# Reshaping a nanobody against a solute-binding protein

The starting design was a nanobody (VHH) set against helices and loops of a solute-binding protein family 3/N-terminal domain-containing protein. Every structure and binding verdict here is a computed prediction, not a measurement.

Target sequence: MANTSLDNFKLTVLTENYPPFNMSIADKNFARNAEIDGIATDIVREMLSRADVDYTMTLRFPWSKVYNLAVNGKDFAVFSTARLPEREDKFKWVGPLIENKYKVFTLASNKIAIKSLKDLNKYKVASVKGHAVTSLLKKENVQFEESLKEDANARKLARGQIDLWVTGEFSGYYYAQKESIPTIKPVFEVGSTNDYLALNPSVPDEVVKRLQSALDTMNSDGTVEEIFSAYR

Starting nanobody: QVKLEESGGGLVQAGGSLRLSCAASGSITGFRAMGWFRQAPGKEREFVADIVFIMIAIYYADSVKGRFTIYRDNYKNTVYLQMNSLKPEDTAVYYCNARVSIHRAYYWGQGTQVTVSS

In silico complex, binder last:
């Protein structure tokens, strides 16, 4: 096997803040390498190590810039990326890294029961602009308000300005704790997405294959579950 | 309630050594990682060193590799930063950071001053 290009290969790995999956330890919009924490970050680091792939890892803002860098950049990749039909042909894919379940949350003290998405229209609902779950809510004719950031929705829930907060399962608990709001509970599961490492098509197929093989082994030997358990 | 208490800071001449410690107190049943950041006047808080318990991984900023050593006392929920060959540019407030679970935000100490004179 020729060694010159692969021996010098280095993957440029990008992400953005999406706690608790990938996040700046110092709560900044830019972070490098060990300054980046999170469940998906840990999975990707271990995967790259096992695959013997050299890399840099950078967390940047906003998502649209990070995404476009990976679409257009030679040997770039971005992780915690939902694999949507419109993205399918733009990348090579390694994953899934995580399943992101979307929940309807309320304060634990509330006596609210939700049996279908239509029930949400009985209540004041908020979600975050541009997330996959908000597209689903729109398709199902759910009335809701959009915020730019989850921490705002956590505070609105605590203040009684909304009754229901639709967000990712882990993100809900993370922001509830970060904002020191009263205990929340899930009352309905809206759906889920699988998040991947998305690699620019310029990334050699051998690198993609090594990464997927490493991830498959991490799943079968319990490493992925161990990573999740450490965050619990 | 988790509290992080840093100690071991002070004034030292260039080339000298200090050992910082960070003790966690409160009812804590587990940490997944602990580490150190620092902030010099007029600068952003920057990463120094981290120890990740689940994968037994240790990380250092490039500027401190070979000079600083992070290590843990497994029985005391305490992390140490041994700082050798100190330089004036190491002058900063050093903050301990701890990460407990997915459902909790990070914990930060109040900081300890390290001043390195030439």
């Amino acid at each position: 096997m020729a060694n010159t290009s692969l021996d010098n290969f280095k993957l440029t790995v990008l992400t953005e803040n999406y706690p608790p999956f990938n996040m700046s330890i110092a709560d900044k919009n830019f972070a490098r390498n060990a300054e980046i924490d999170g469940i998906a970050t840990d999975i990707v680091r271990e995967m790259l190590s096992r695959a013997d792939v050299d890399y840099t890892m950078t967390l940047r803002f906003p998502w649209s810039k990070v995404y476009n860098l990976a679409v257009n950049g030679k040997d770039f990749a971005v992780f915690s990326t939902a694999r949507l039909p419109e993205r399918e042909d733009k990348f090579k894919w390694v994953g899934p890294l995580i399943e992101n379940k979307y929940k309807v949350f309320t304060l634990a003290s509330n006596k609210i029961a939700i049996k279908s998405l239509k029930d949400l229209n009985k209540y004041k609902v908020a979600s975050v602009k541009g997330h996959a779950v908000t597209s689903l809510l729109k398709k199902e004719n759910v009335q809701f308000e959009e915020s730019l950031k989850e921490d705002a929705n956590a505070r609105k829930l605590a203040r009684g300005q909304i009754d229901l907060w639709v967000t990712g399962e882990f993100s809900g608990y993370y922001y509830a704790q970060k904002e020191s709001i009263p205990t929340i509970k899930p009352v309905f599961e809206v759906g889920s997405t699988n998040d991947y490492l998305a690699l620019n098509p310029s990334v050699p197929d051998e690198v993609v294959k090594r990464l997927q093989s490493a991830l498959d082994t991490m799943n079968s030997d319990g490493t992925v579950e161990e990573i999740f358990s450490a965050y619990r | 309630q988790v509290k992080l208490e840093e100690s071991g800071g002070g004034l030292v001449q260039a080339g000298g050594s200090l050992r910082l410690s960070c003790a966690a107190s409160g009812s804590i049943t587990g940490f997944r990682a602990m580490g150190w950041f620092r902030q010099a006047p007029g600068k952003e808080r920057e990463f120094v060193a981290d120890i990740v318990f689940i994968m037994i991984a240790i990380y250092y900023a490039d500027s401190v590799k070979g000079r600083f050593t992070i290590y843990r006392d497994n029985y005391k929920n305490t992390v140490y930063l041994q700082m050798n060959s100190l330089k004036p540019e190491d002058t900063a407030v050093y903050y301990c950071n701890a990460r407990v679970s997915i459902h909790r935000a990070y914990y930060w100490g109040q900081g300890t001053q390290v001043t390195v004179s030439s």

Residues are numbered sequentially along each chain, not by an antibody scheme.

The nanobody's Arg32, in CDR1, and Arg99, in CDR3, formed salt bridges with target Asp37, while its Tyr106 added a hydrogen bond. Its Phe37, Arg99, Tyr106 and Trp108 gathered around target Ile25. In CDR2, Ile54 rested on target Ala230 and Met55 on target Asp42, and in CDR3, Ile102 and His103 met target Phe170. Binder Phe47 and Tyr59 covered target Ala34, and the framework's Glu44 and Arg45 engaged target Lys28.

Each candidate was compared with the incumbent, the best design up to that point.

## 1. I102M and Y106M

Two CDR3 replacements, I102M and Y106M, were together predicted to impair binding. Binder Ile102 had nestled against target Pro20, Ile39, Phe170 and Tyr231, while binder Tyr106 had lain on target Met23, Ile25 and Asp37. Methionine is hydrophobic but cannot reproduce tyrosine's hydrogen bond to aspartate, which may have mattered. No reliable pose emerged to check this, and the starting design stayed.

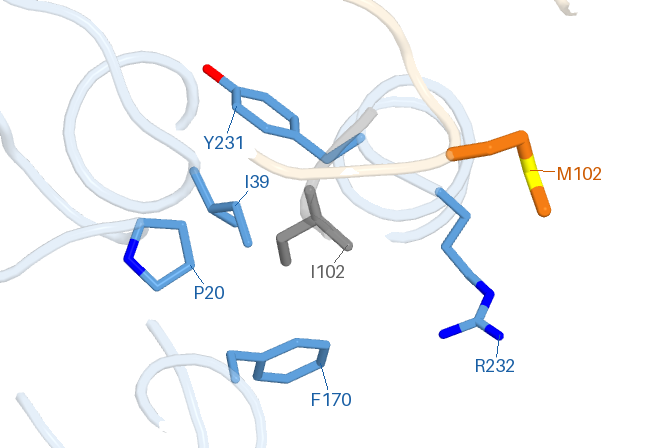
I102M is overlaid on the earlier pose near target Pro20, Ile39, Phe170 and Tyr231, with the old side chain gray, the new one orange and the target's residues blue. The close-ups each come from a single predicted structure, whose polar contacts are dashed; the text goes by what most predictions agree on, which may be fewer bonds.

## 2. Y106K

With Y106K alone, the nanobody was predicted to bind more weakly. Lysine could in principle pair with target Asp37, but it lacks the broad ring that had covered target Met23 and Ile25. Lost packing is a plausible cause, though the candidate could not be placed with confidence. It was dropped.

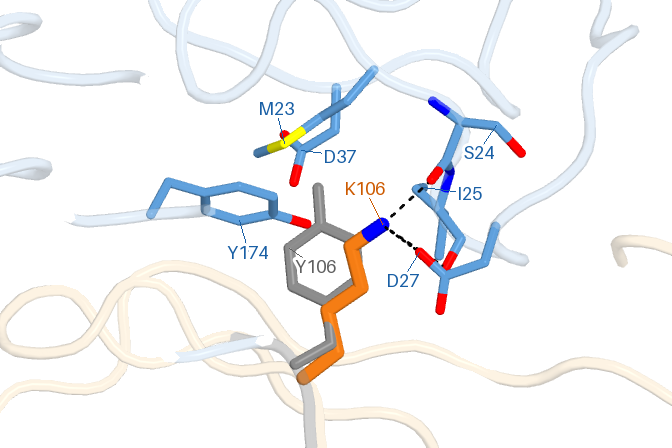
Y106K is shown with target Met23, Ile25 and Asp37.

## 3. I102E

The calculation favored I102E, which put an acid in place of a hydrophobic CDR3 residue. The isoleucine's packing and its backbone hydrogen bond with target Tyr231 disappeared, and the glutamate only grazed target Arg232. A negative charge may suit the neighbourhood of that arginine, but no salt bridge formed, and the contacts do not really explain the gain. This candidate became the incumbent.

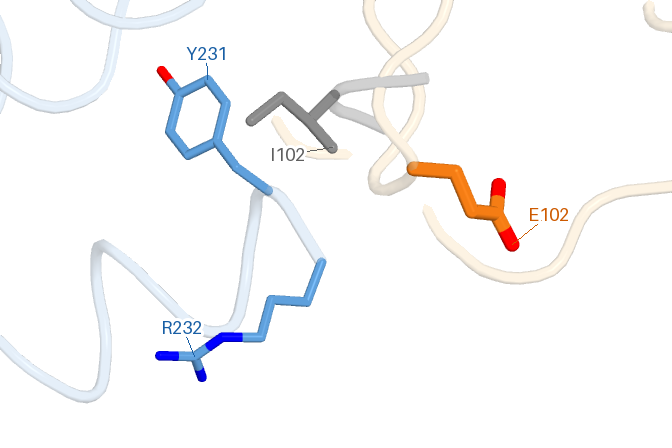
I102E is shown beside target Tyr231 and Arg232, with the old binder superimposed on the new pose.

## 4. I54F and R104I

Pairing I54F in CDR2 with R104I in CDR3 was predicted to improve binding. Binder Phe54 still met target Ala230 and now reached Ile227 on the same helix. Binder Arg104 had merely brushed target Tyr174 and Gln177, whereas isoleucine settled against target Pro20, Tyr174 and Tyr231, its backbone hydrogen-bonding to Gln177. Both replacements added nonpolar packing, so either or both may have helped. Both were carried forward.

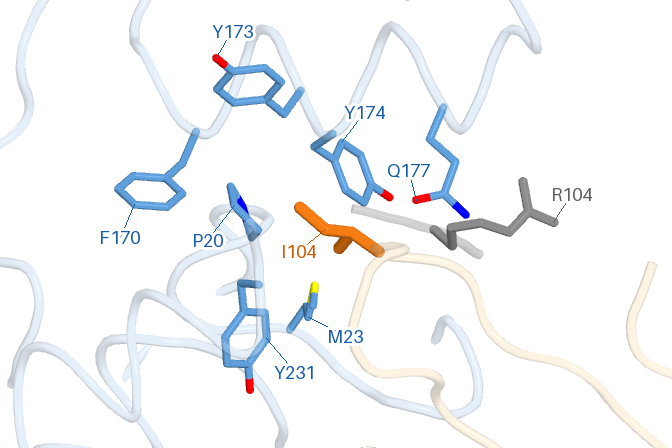
R104I is shown among target Pro20, Tyr174, Gln177 and Tyr231.

## 5. R32T and M55F

The combination of R32T and M55F was strongly disfavored by the calculation. Binder Arg32 had linked two parts of the target, pairing with Asp37 and hydrogen-bonding to Tyr231, while binder Met55 had lain against target Asp42 and Glu46. Threonine is probably too short to make that link, and a rigid phenyl ring may fit poorly beside the acids. There was no trustworthy pose, neither replacement could be singled out, and both were discarded.

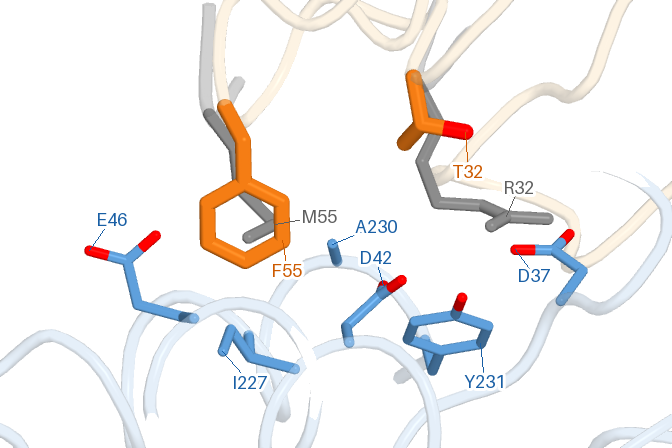
M55F and R32T appear with target Asp37, Asp42, Glu46 and Tyr231.

## 6. R99V, S101K and I104M

A candidate carrying R99V, S101K and I104M was predicted to bind much more weakly. In the incumbent, Ser101 had only skimmed the target's last few residues, and Ile104 had sat against target Pro20, Tyr174 and Tyr231. Binder Arg99 had supplied a salt bridge to target Asp37, which valine cannot make. That loss is a reasonable suspect, but the replacements came together and the pose was uncertain. None was kept.

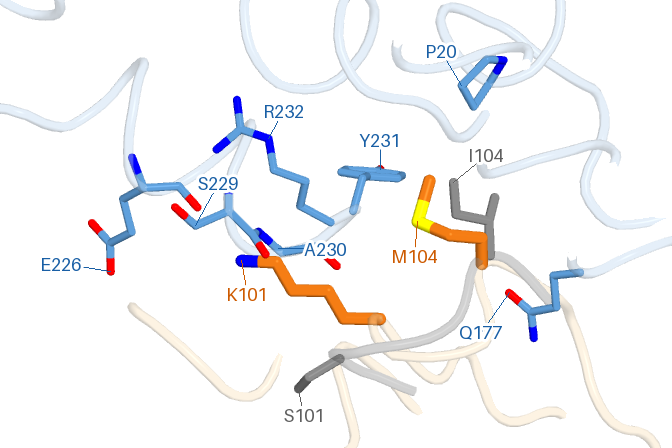
I104M and S101K are overlaid on the earlier pose near target Pro20, Gln177, Ala230 and Tyr231.

## 7. I104Q, A105L and Y106R

Three adjacent replacements, I104Q, A105L and Y106R, left predicted binding essentially unchanged. Binder Gln104 kept isoleucine's packing partners and hydrogen-bonded to the backbone of target Tyr231, while binder Leu105 leaned on target Gln177. The new Arg106 gave up target Met23 and Asp37 but stayed on Ile25, forming hydrogen bonds to Tyr174 and the Ser24 backbone.

Elsewhere, binder Phe54 and Ser101 gained contacts, while binder Trp108 left target Ile25. Gains and losses seem to have cancelled, and the incumbent remained.

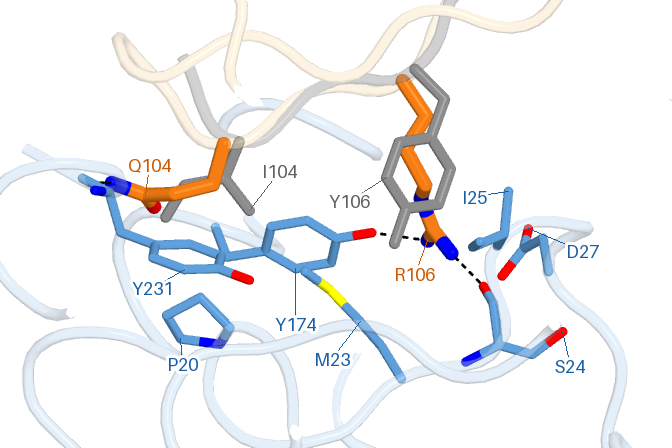
Y106R and I104Q are drawn with target Pro20, Ser24, Ile25, Tyr174 and Tyr231.

## 8. R32H

On its own, R32H was predicted to impair binding severely. Histidine is shorter than arginine and mostly uncharged at neutral pH, so it probably could not sustain the salt bridge to target Asp37 while resting on Ala230 and Tyr231. The modelling found no dependable pose, but this time the damage could be assigned to binder position 32. Arginine stayed.

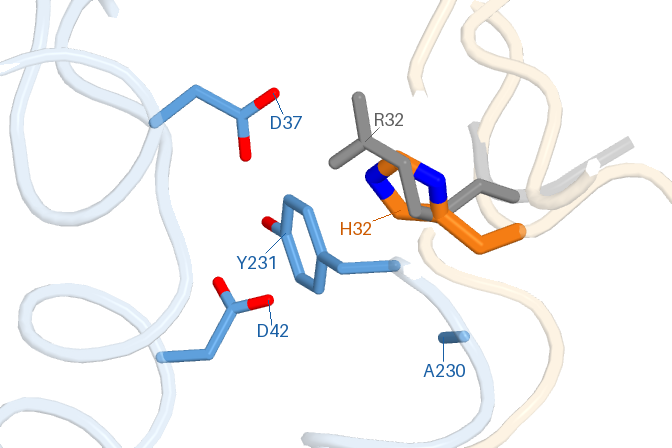
R32H is shown near target Asp37, Asp42, Ala230 and Tyr231.

## 9. Y106L

The calculation disfavored Y106L. Leucine still touched target Ile25, but the contact with target Met23 went, as did the packing and hydrogen bond with Asp37. Hydrophobicity alone was apparently not enough at a site where tyrosine offered both a wide surface and a polar tip. The incumbent was retained.

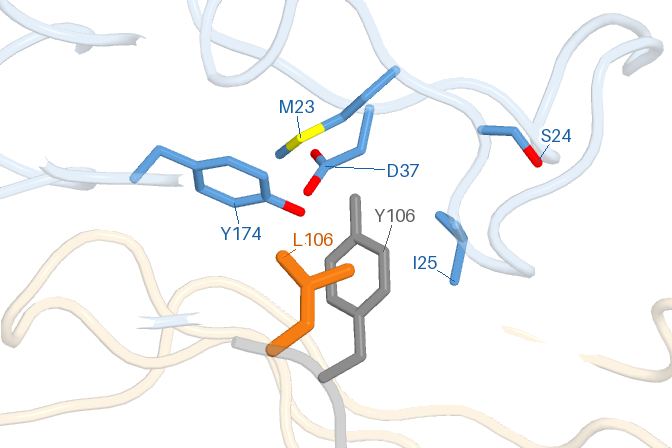
Y106L appears beside target Met23, Ile25 and Asp37.

## 10. R99V and Y106K

Combining R99V with Y106K gave a nanobody predicted to bind far more weakly. Both original side chains had contacted target Ile25 and Asp37, so the replacements disturbed the same patch. The lysine's charge presumably could not make up for the lost arginine and ring, although no convincing pose was available to show why. The candidate was set aside.

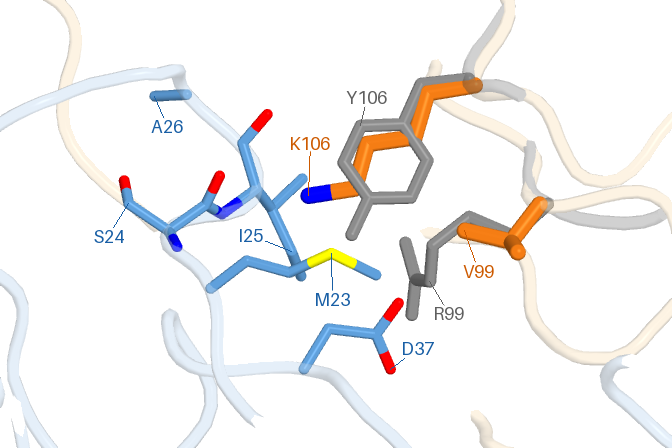
Y106K and R99V are superimposed on the earlier pose near target Met23, Ile25 and Asp37.

## 11. S101Y, E102Y and H103A

Rewriting the middle of CDR3 with S101Y, E102Y and H103A was predicted to impair binding. The new tyrosines lay against target Ala230 and Arg232, respectively, where their predecessors had made only glancing contact, and binder Phe54 gained target Glu226. However, alanine lost the histidine's contact with target Gln177, and binder Glu44 lost its salt bridge to target Lys28. These losses, or removal of the glutamate's charge, may have outweighed the added packing. Nothing was carried forward.

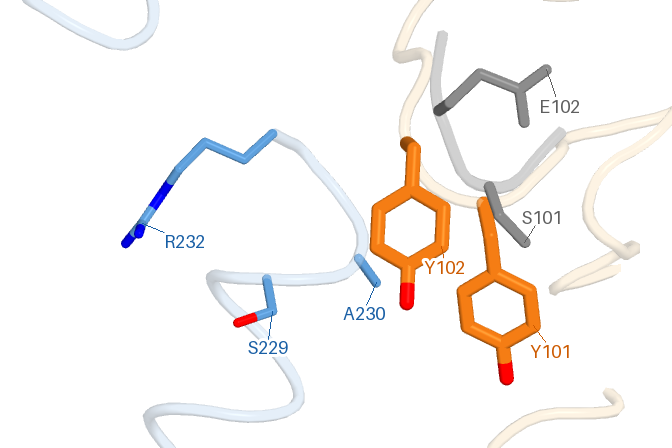
S101Y and E102Y are shown with target Ser229, Ala230 and Arg232.

## 12. V52R

With V52R in CDR2, the nanobody was predicted to bind more tightly. Valine had made no lasting contact with the target. The longer arginine reached the backbone of target Ala34 with a hydrogen bond and target Asp42 with a salt bridge. These gains seemingly outweighed the nearby positive charge of the target's Arg45 and a lost contact between binder Ile104 and target Pro20. The candidate took over as incumbent.

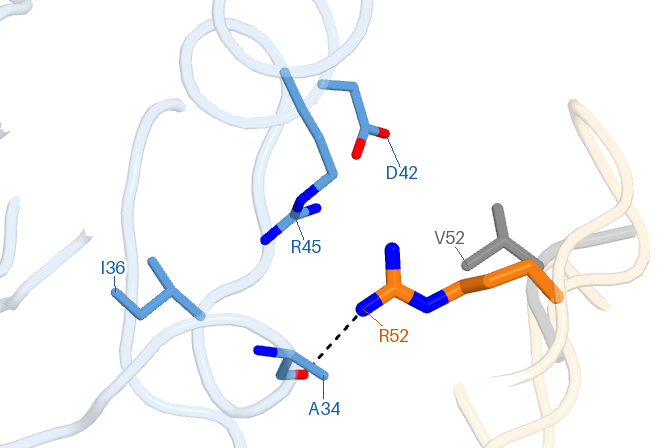
V52R is drawn among target Ala34, Ile36, Asp42 and Arg45.

## 13. R32H alongside Arg52

Tried on the new incumbent, R32H was again disfavored by the calculation, though less heavily. Histidine kept packing and a hydrogen bond with target Tyr231 but lost Ala230 and the Asp37 salt bridge, supporting the idea that arginine's reach and charge mattered. Binder Met55 also left target Ile227, and new contacts from binder His103 and Ile104 did not compensate. The nanobody's Arg52 may have helped steady the pose, but Arg32 was kept.

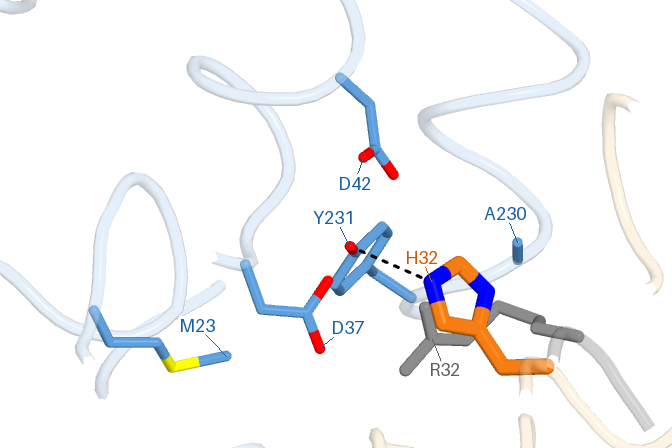
R32H appears with target Met23, Asp37, Ala230 and Tyr231.

## 14. S101K, I104M and A105I

Together, S101K, I104M and A105I were predicted to improve binding. Binder Met104 spanned target Tyr173 and Tyr174, where the incumbent's isoleucine had met only Tyr174. Binder Ile105 pressed against target Gln177 and Lys178, a surface alanine had hardly reached, and the backbones of both new residues hydrogen-bonded to Gln177.

Binder Lys101 lost serine's hydrogen bond to target Ala230, and binder Arg52 lost its salt bridge, while binder Glu102 settled onto target Arg232. A closer fit along the Gln177 helix probably outweighed the losses, though no single replacement can take the credit. All three were kept. Because S101K and I104M had also appeared in candidate 6, R99V became the likelier cause of that earlier setback.

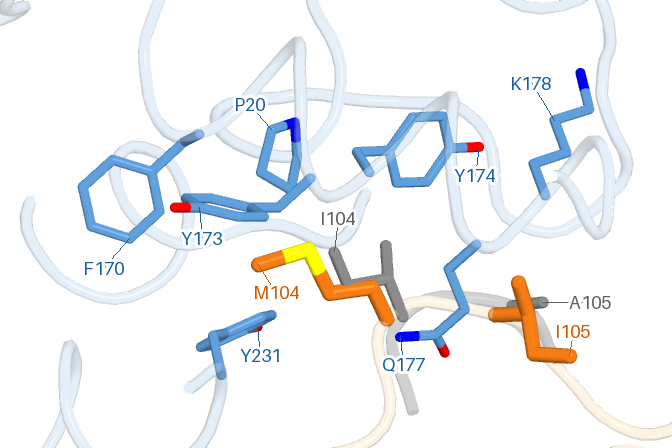
I104M and A105I are shown against target Tyr173, Tyr174, Gln177 and Lys178.

## What this target wants from a binder

Candidate 14 was the best design overall, predicted to bind far more tightly than the start. It differed from that sequence by V52R, I54F, S101K, I102E, R104M and A105I, and its interface was modelled with confidence.

Final nanobody: QVKLEESGGGLVQAGGSLRLSCAASGSITGFRAMGWFRQAPGKEREFVADIRFFMIAIYYADSVKGRFTIYRDNYKNTVYLQMNSLKPEDTAVYYCNARVKEHMIYYWGQGTQVTVSS

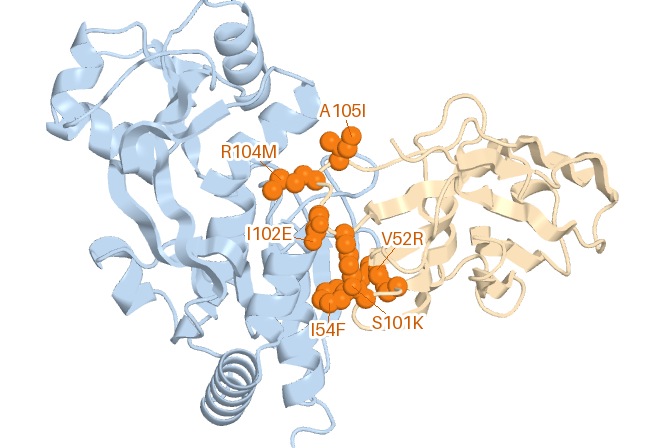
The whole final complex is shown with the target pale blue, the binder pale orange and the side chains that differ from the start as orange spheres.

The predictions favor an interface built around target Asp37 and Ile25. That means long, positive arginines at binder positions 32 and 99, with the more direct evidence at 32, and tyrosine's ring and hydroxyl at 106. The framework's Phe37 and Trp108 completed the packing around target Ile25, though neither was varied.

Around that core, the calculation favors arginine at binder position 52, reaching the backbone of target Ala34, and glutamate over isoleucine at 102, near target Arg232. It also favors combinations that lay nonpolar side chains along the target's helices: binder Phe54 against target Ile227 and Ala230, isoleucine or methionine at 104 against target Tyr174, and binder Ile105 against target Gln177 and Lys178.

The predictions argue against shortening or neutralizing the arginines that meet target Asp37, and against giving up binder Tyr106, whose replacement broke even only as arginine with two neighbouring changes. They also caution against adding bulk for its own sake, since the candidate with tyrosines at 101 and 102 gained local packing and was still disfavored.